The starting design was a 71-residue minibinder that laid two helices against its target, the ATP synthase epsilon chain from Chromatiales.

Target sequence: MAMTTRVDIVSMEKPIFTGKATFVTIPTEAGEMGVTARHTQTLSVLRPGEVRVHQDDGSIVRYFVGFGVVEVQPHVVSIIADWALTEEDAKDLDPNELEARMGEEEDYVQEYEQRGQLDFTSAEMIMVEAEERLKWIKSMRAQKGRH

Starting binder: GYTMEQLERILEANQRYVRRLNQLMAEARRQMEESPERRAELEKKLRHLQEYKRKAERAIRKARREMAALQ

Folding the sequences together gives this model.
């Protein structure tokens, strides 16, 4: 039996996943991090992107996470993000509608930033997360279309 | 609606998140003192961490309100 670690993925308002994994890849601001059992302790900031959970049956489950943190300990990986999406969520979302909403969001952010009502840091966070989320949803739908 | 158990898990996760964000902010401040040339970068990181903390604090309040409504 392969060595496993526990993985917890929680968004701020919703538990997403709890289970065992042989390997987890996690998008951090320092780059993509790969975690196995007995990984050294670390605390890192998430970048919006894909988490891949390799289960002991060989399957890989994919999640999108927004900004947040990951805490790695020898027996558990805890991922807490402001948003998280499952593969099922990606199936239910229309990329064309999301792209249109991203355009509206970009206009809103730019207008409020110019008027001094939204600081640059908040604007950057909003747009980076929206862009990465759309990329991920399109990628997930393309994979499903091949089946 | 979420169950009481789900709400408790959400609350605990966000409380832990706030503690870890405070750790990361303290580390960023130390790094600014050690590496003054990185000040602009680290100030930006600090603002991001503060925003995540504000979001987590709102989630804590929301979870507590929902838990009270179940009792």
């Amino acid at each position: 039996m392969a060595m496993t670690t526990r993985v917890d993925i929680v968004s701020m308002e919703k538990p997403i996943f709890t289970g065992k994994a042989t390997f987890v890849t996690i998008p951090t601001e320092a780059g993509e991090m790969g975690v196995t059992a007995r990984h050294t302790q670390t605390l890192s900031v998430l970048r919006p992107g894909e988490v891949r959970v390799h289960q002991d049956d060989g399957s890989i489950v994919r999640y999108f996470v927004g900004f947040g943190v990951v805490e790695v300990q020898p027996h558990v990986v805890s991922i807490i993000a402001d948003w998280a999406l499952t593969e099922e969520d990606a199936k239910d979302l229309d990329p064309n509608e999301l792209e249109a909403r991203m355009g509206e969001e970009e206009d809103y952010v730019q207008e409020y930033e110019q008027r001094g009502q939204l600081d640059f840091t908040s604007a950057e966070m909003i747009m980076v997360e929206a862009e990465e989320r759309l990329k991920w949803i399109k990628s997930m739908r393309a994979q499903k279309g091949r089946h | 609606g979420y169950t009481m158990e789900q709400l408790e898990r959400i609350l605990e996760a966000n409380q832990r998140y706030v503690r870890r964000l405070n750790q990361l902010m303290a580390e960023a401040r130390r790094q600014m003192e050690e590496s003054p040339e990185r000040r602009a970068e680290l100030e930006k990181k600090l603002r991001h961490l503060q925003e995540y903390k504000r979001k987590a604090e709102r989630a804590i309040r929301k979870a507590r309100r929902e838990m009270a409504a179940l009792q």

The binder's first helix ran across the target's strands, with Tyr17 resting on target Met12, Gly68, Val69 and Ile80. Its second helix met the target's helical Thr121 and Met125 and formed salt bridges with surrounding acidic residues. None of these binders was made or tested; all structures and binding effects are predictions.

## Round 1: position 9

The binder received phenylalanine in place of Arg9, which had touched target Pro15 and hydrogen-bonded to target Thr18. Predicted binding was essentially unchanged, and arginine stayed. The ring lay against target Val10 and Pro15, perhaps trading the hydrogen bond for nonpolar contact of similar worth.

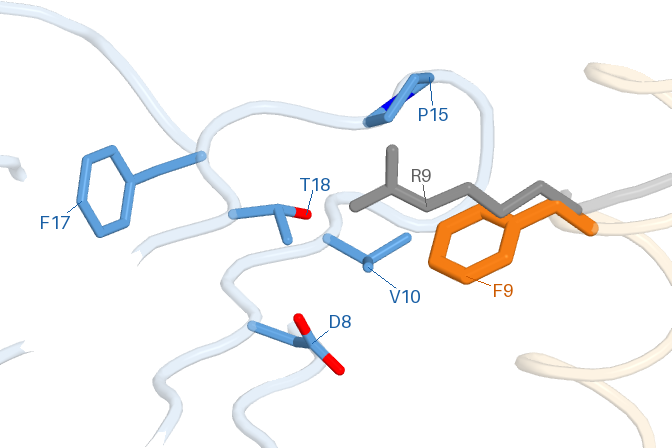
Phenylalanine (orange) in place of Arg9 (gray), with target residues including Val10, Pro15 and Thr18 in blue. Dashes in these pictures mark polar contacts in a single prediction; the discussion ignores those that don't recur across predictions.

## Round 2: position 10

Tryptophan went in place of Ile10, which had rested on target Glu13 and Pro15. The predicted effect was negative, so isoleucine remained. The variant could not be placed reliably on the target; the bulky indole may have been hard to accommodate.

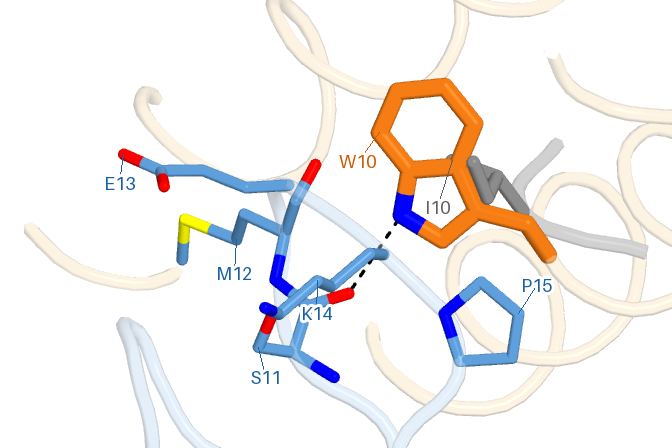
Tryptophan in place of Ile10, with target Ser11 through Pro15.

## Round 3: position 16

This round put histidine in place of Arg16, which had only grazed target Glu71, Ser78 and Ile80. Predicted binding stayed level, and arginine was retained. Histidine hydrogen-bonded to target Glu71 while binder Arg20 stopped packing against that residue, changes that may have cancelled out.

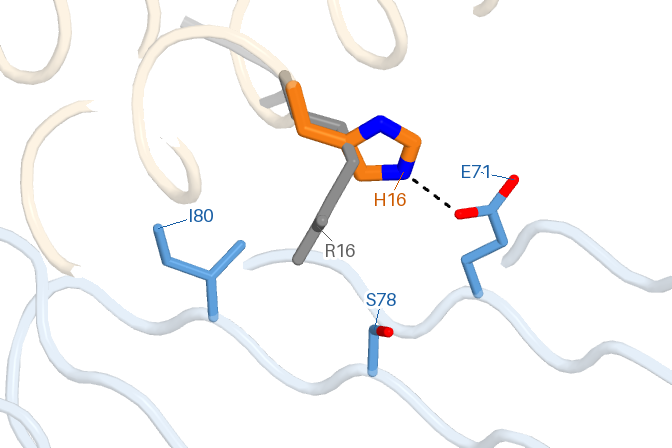
Histidine in place of Arg16, with target Glu71, Ser78 and Ile80.

## Round 4: position 20

Leucine was tried in place of Arg20, which had contacted target Leu43 and formed a salt bridge with target Glu71. Predicted binding was improved, making this the best design so far. Leucine touched both residues and also target Val69, while binder Arg16 gained a hydrogen bond to target Ser78. This largely nonpolar patch probably rewarded hydrophobic packing more than a charge pair.

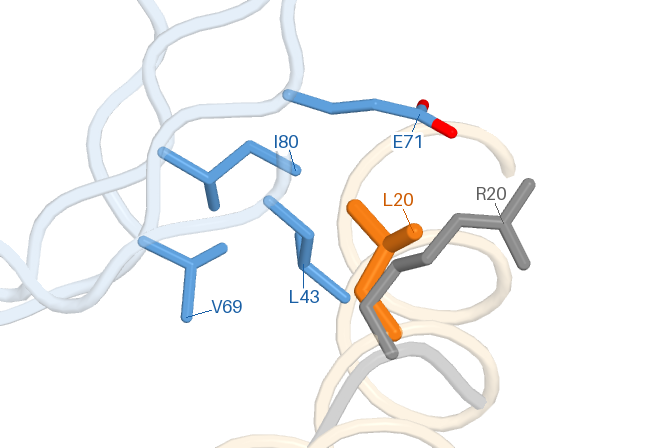
Leucine in place of Arg20, with target Leu43, Val69, Glu71 and Ile80.

## Round 5: position 51

The second helix received valine in place of Glu51, which by now had no stable contact with the target. The predicted effect was neutral, and glutamate stayed. Valine reached target Thr121, Ser122 and Met125, but binder Ile10 lost touch with target Lys14. New contacts did not guarantee a gain.

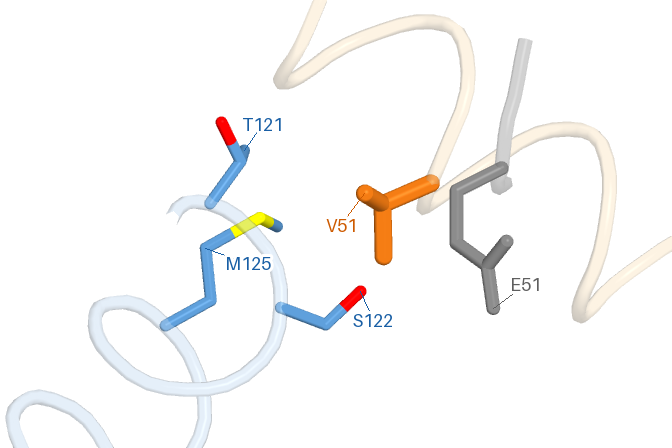
Valine in place of Glu51, with target Thr121, Ser122 and Met125.

## Round 6: position 22

Glutamine went in place of Asn22, a first-helix residue with no lasting target contact. Predicted binding was about the same, so asparagine remained. The longer amide also found no partner, which probably explains why it mattered so little.

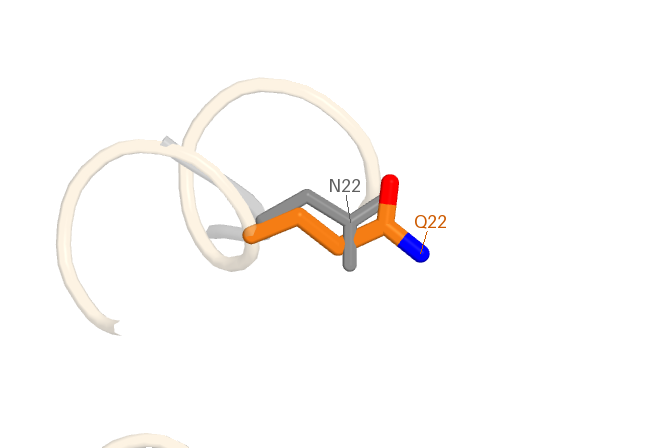
Glutamine in place of Asn22, with no target residue near enough to draw.

## Round 7: position 24

This variant had glutamate in place of Leu24, which had lain against target Leu43 and Val69. It was expected to be a weaker binder and was set aside. Glutamate made no consistent contact, and the binder shifted, picking up contacts at target Pro15 and Met12 but losing the hydrogen bond to target Ser78 and salt bridges to target Glu29 and Glu124. Burying a charge is costly, so the hydrophobic patch probably could not accept it.

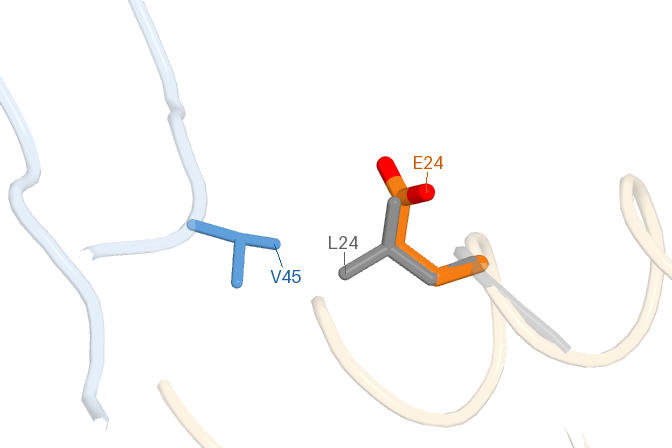
Glutamate in place of Leu24, with target Val45 and the old binder overlaid on the new pose.

## Round 8: position 9

Phenylalanine was tried again in place of Arg9, now alongside binder Leu20. The arginine had still contacted target Pro15 and Thr18. Predicted binding was greatly improved, and the substitution was kept. The ring spread across target Val10, Glu13, Lys14 and Pro15, while binder Gln23 and Leu24 gained contacts with target Leu43 and Val45, respectively. Only position 20 differed from round 1, so leucine there may have let the helix settle in a way that suited the ring.

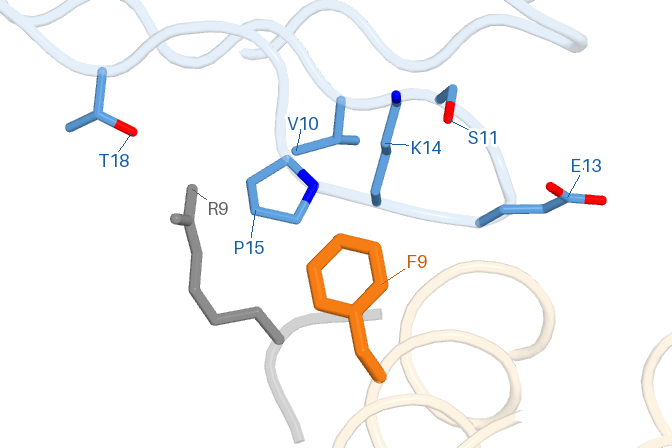
Phenylalanine in place of Arg9, with target Val10, Glu13, Lys14, Pro15 and Thr18.

## Round 9: position 9

Next came leucine in place of Phe9, the ring covering target Val10 and Glu13 through Pro15. The predicted effect was strongly negative, and phenylalanine stayed. Leucine held none of those contacts, and binder Tyr2 lost its hydrogen bond to target Glu13. Hydrophobicity alone was apparently insufficient without the ring's reach and flat face.

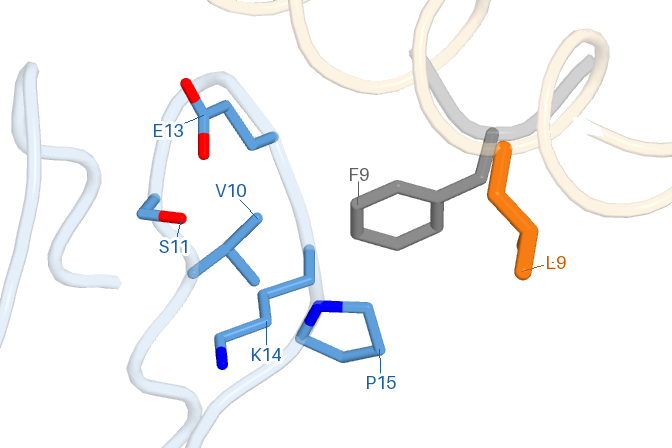
Leucine in place of Phe9, with target Val10, Glu13, Lys14 and Pro15.

## Round 10: position 52

Alanine went in place of Tyr52, which had leaned on target Phe67 and Met125. The variant was expected to be a stronger binder and became the best design so far. Alanine itself did not engage the target, but binder Leu20 gained contact with target Glu71, and binder Lys55 with target Met12. Removing the bulky ring may have let the helices sit more comfortably.

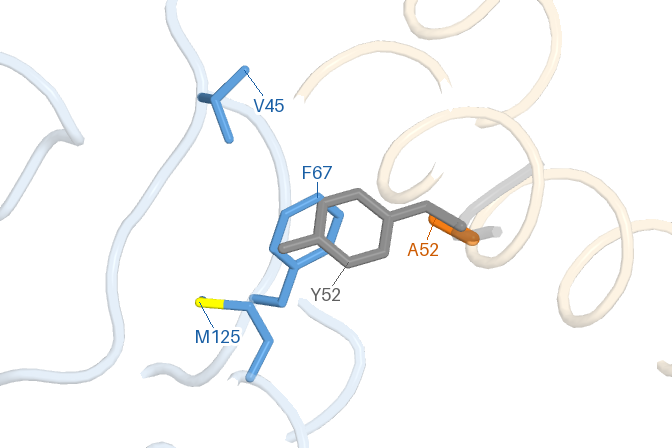
Alanine in place of Tyr52, with target Val45, Phe67 and Met125.

## Round 11: positions 9 and 14

Two substitutions came together: arginine in place of Phe9 and leucine in place of Asn14. The ring had covered target Val10 and Glu13 through Pro15, while the asparagine had touched target Met12 and hydrogen-bonded to its backbone. Predicted binding was sharply reduced, and neither was kept. No reliable bound arrangement emerged. Losing the ring and the hydrogen bond could both have mattered, but their shares could not be separated.

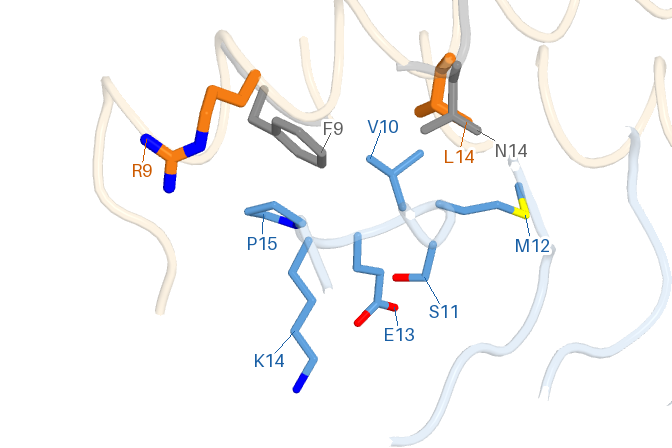
Arginine in place of Phe9 and leucine in place of Asn14, overlaid on the earlier pose, with target Val10 through Pro15.

## Round 12: position 9

The binder received glutamine in place of Phe9, which had lain over target Val10 and Glu13 through Pro15. A much weaker binder was expected, so phenylalanine remained. Glutamine merely brushed target Pro15. A flexible polar side chain was probably a poor replacement for a broad aromatic surface.

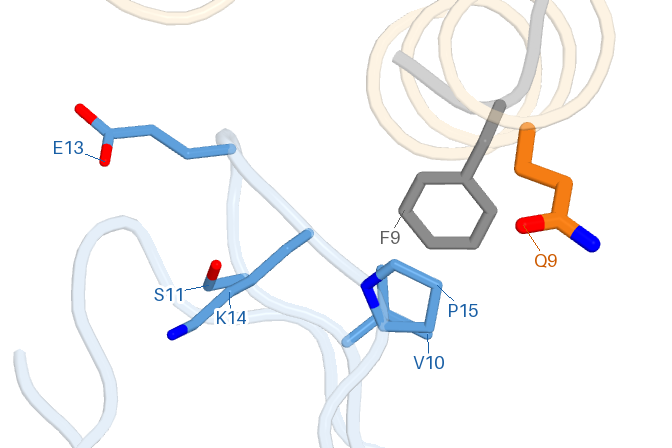
Glutamine in place of Phe9, with target Val10, Glu13, Lys14 and Pro15.

## Round 13: position 51

Valine was tried in place of Glu51 again, now with binder Phe9 and Ala52 present. The glutamate still lacked a steady partner. Predicted binding was essentially unchanged, and the variant was set aside. Valine met target Thr121, Ser122 and Met125, a gain possibly offset when binder Lys55 left target Met12.

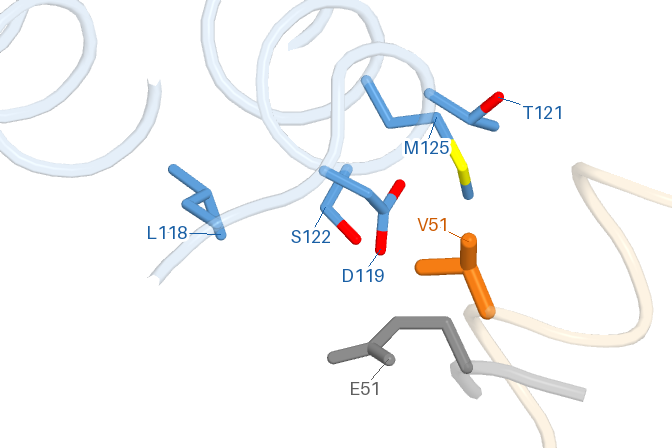
Valine in place of Glu51, with target Asp119, Thr121, Ser122 and Met125.

## Round 14: position 14

This round put aspartate in place of Asn14, which had hydrogen-bonded to the backbone of target Met12. The predicted effect was large and negative, so asparagine stayed. Aspartate still touched that methionine but lost the hydrogen bond, and binder Phe9 came away from target Glu13 and Lys14. Although similar in shape, aspartate lacks asparagine's hydrogen-bond donor, and its charge may also have been unwelcome near target Glu13.

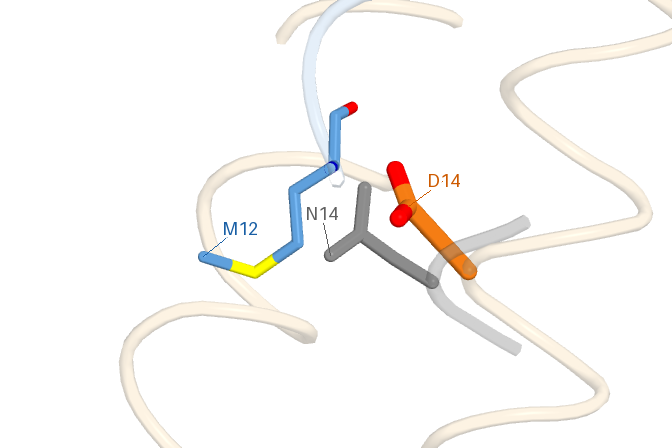
Aspartate in place of Asn14, with target Met12.

## Round 15: positions 13 and 51

Threonine in place of Ala13 was combined with valine in place of Glu51. The alanine had skimmed target Ser11 and Ile80, while the glutamate had no persistent contact. Predicted binding was improved, and both were carried forward. Threonine lightly touched target Val10, Ser11, Met12 and Ile80. Valine met target Thr121, Ser122 and Met125, and binder Arg54 gained a salt bridge to target Asp119. Since valine alone had been neutral, threonine probably contributed, either independently or together with it.

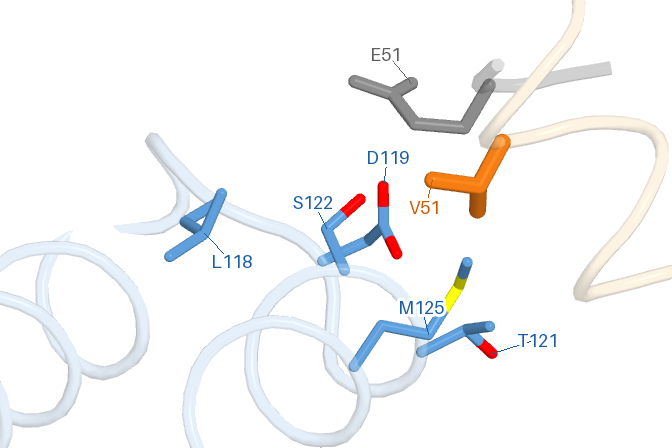
Valine in place of Glu51, with target Leu118, Asp119, Thr121, Ser122 and Met125.

## Round 16: positions 14 and 20

This variant carried arginine in place of Asn14 and valine in place of Leu20. The asparagine had hydrogen-bonded to the backbone of target Met12, and the leucine had rested on target Leu43 and Val69. Predicted binding was reduced, and neither was kept. Arginine touched target Met12 without the hydrogen bond, while the shorter valine reached only target Val69. Either loss, or both, could have been responsible.

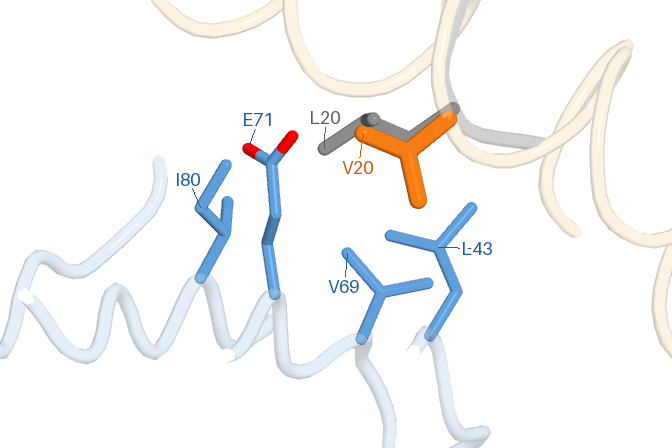
Valine in place of Leu20, with target Leu43, Val69, Glu71 and Ile80.

## The overall best design

The design from round 15 ranked highest, with predicted binding greatly improved over the start and a confidently modelled interface. It differed from the starting binder by carrying Phe9, Thr13, Leu20, Val51 and Ala52.

Final binder: GYTMEQLEFILETNQRYVRLLNQLMAEARRQMEESPERRAELEKKLRHLQVAKRKAERAIRKARREMAALQ

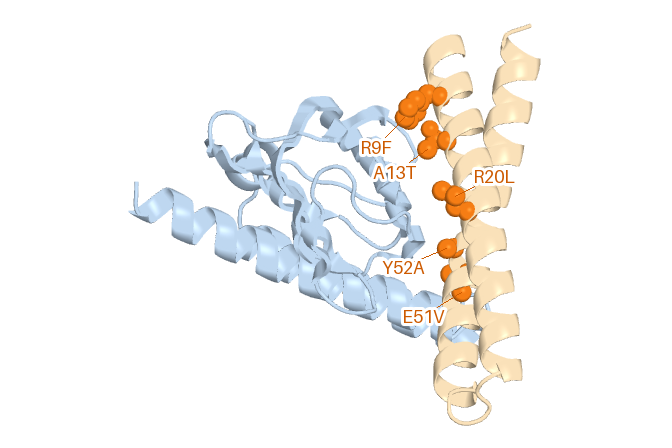
The final complex, with the target pale blue, the binder pale orange and side chains that differ from the start as orange spheres.

## What this target wants from a binder

The predictions favored a first helix anchored at two sites. At one, binder Phe9 covered target Val10 and Glu13 through Pro15, while the neutral amide of binder Asn14 hydrogen-bonded to the backbone of target Met12. At the other, binder Leu20 and Leu24 covered the hydrophobic patch around target Leu43 and Val69. The sites appeared coupled, since the ring helped only once leucine occupied position 20. Between them, binder Tyr17 sat on the target's strands, though it was never varied.

On the binder's second helix, the predictions preferred small alanine to tyrosine at position 52, and valine at 51 accompanied a gain only alongside threonine at 13. Binder Lys45, Arg54 and Lys55 supplied positive charges for target Glu29, Asp119 and Asp82, respectively, but their importance was not probed.

The predictions argued against leucine or glutamine at binder position 9, bulky tryptophan at 10, and negative charge at 14 or 24. They also showed that a substitution with no predicted effect can be worth revisiting after the rest of the interface has changed.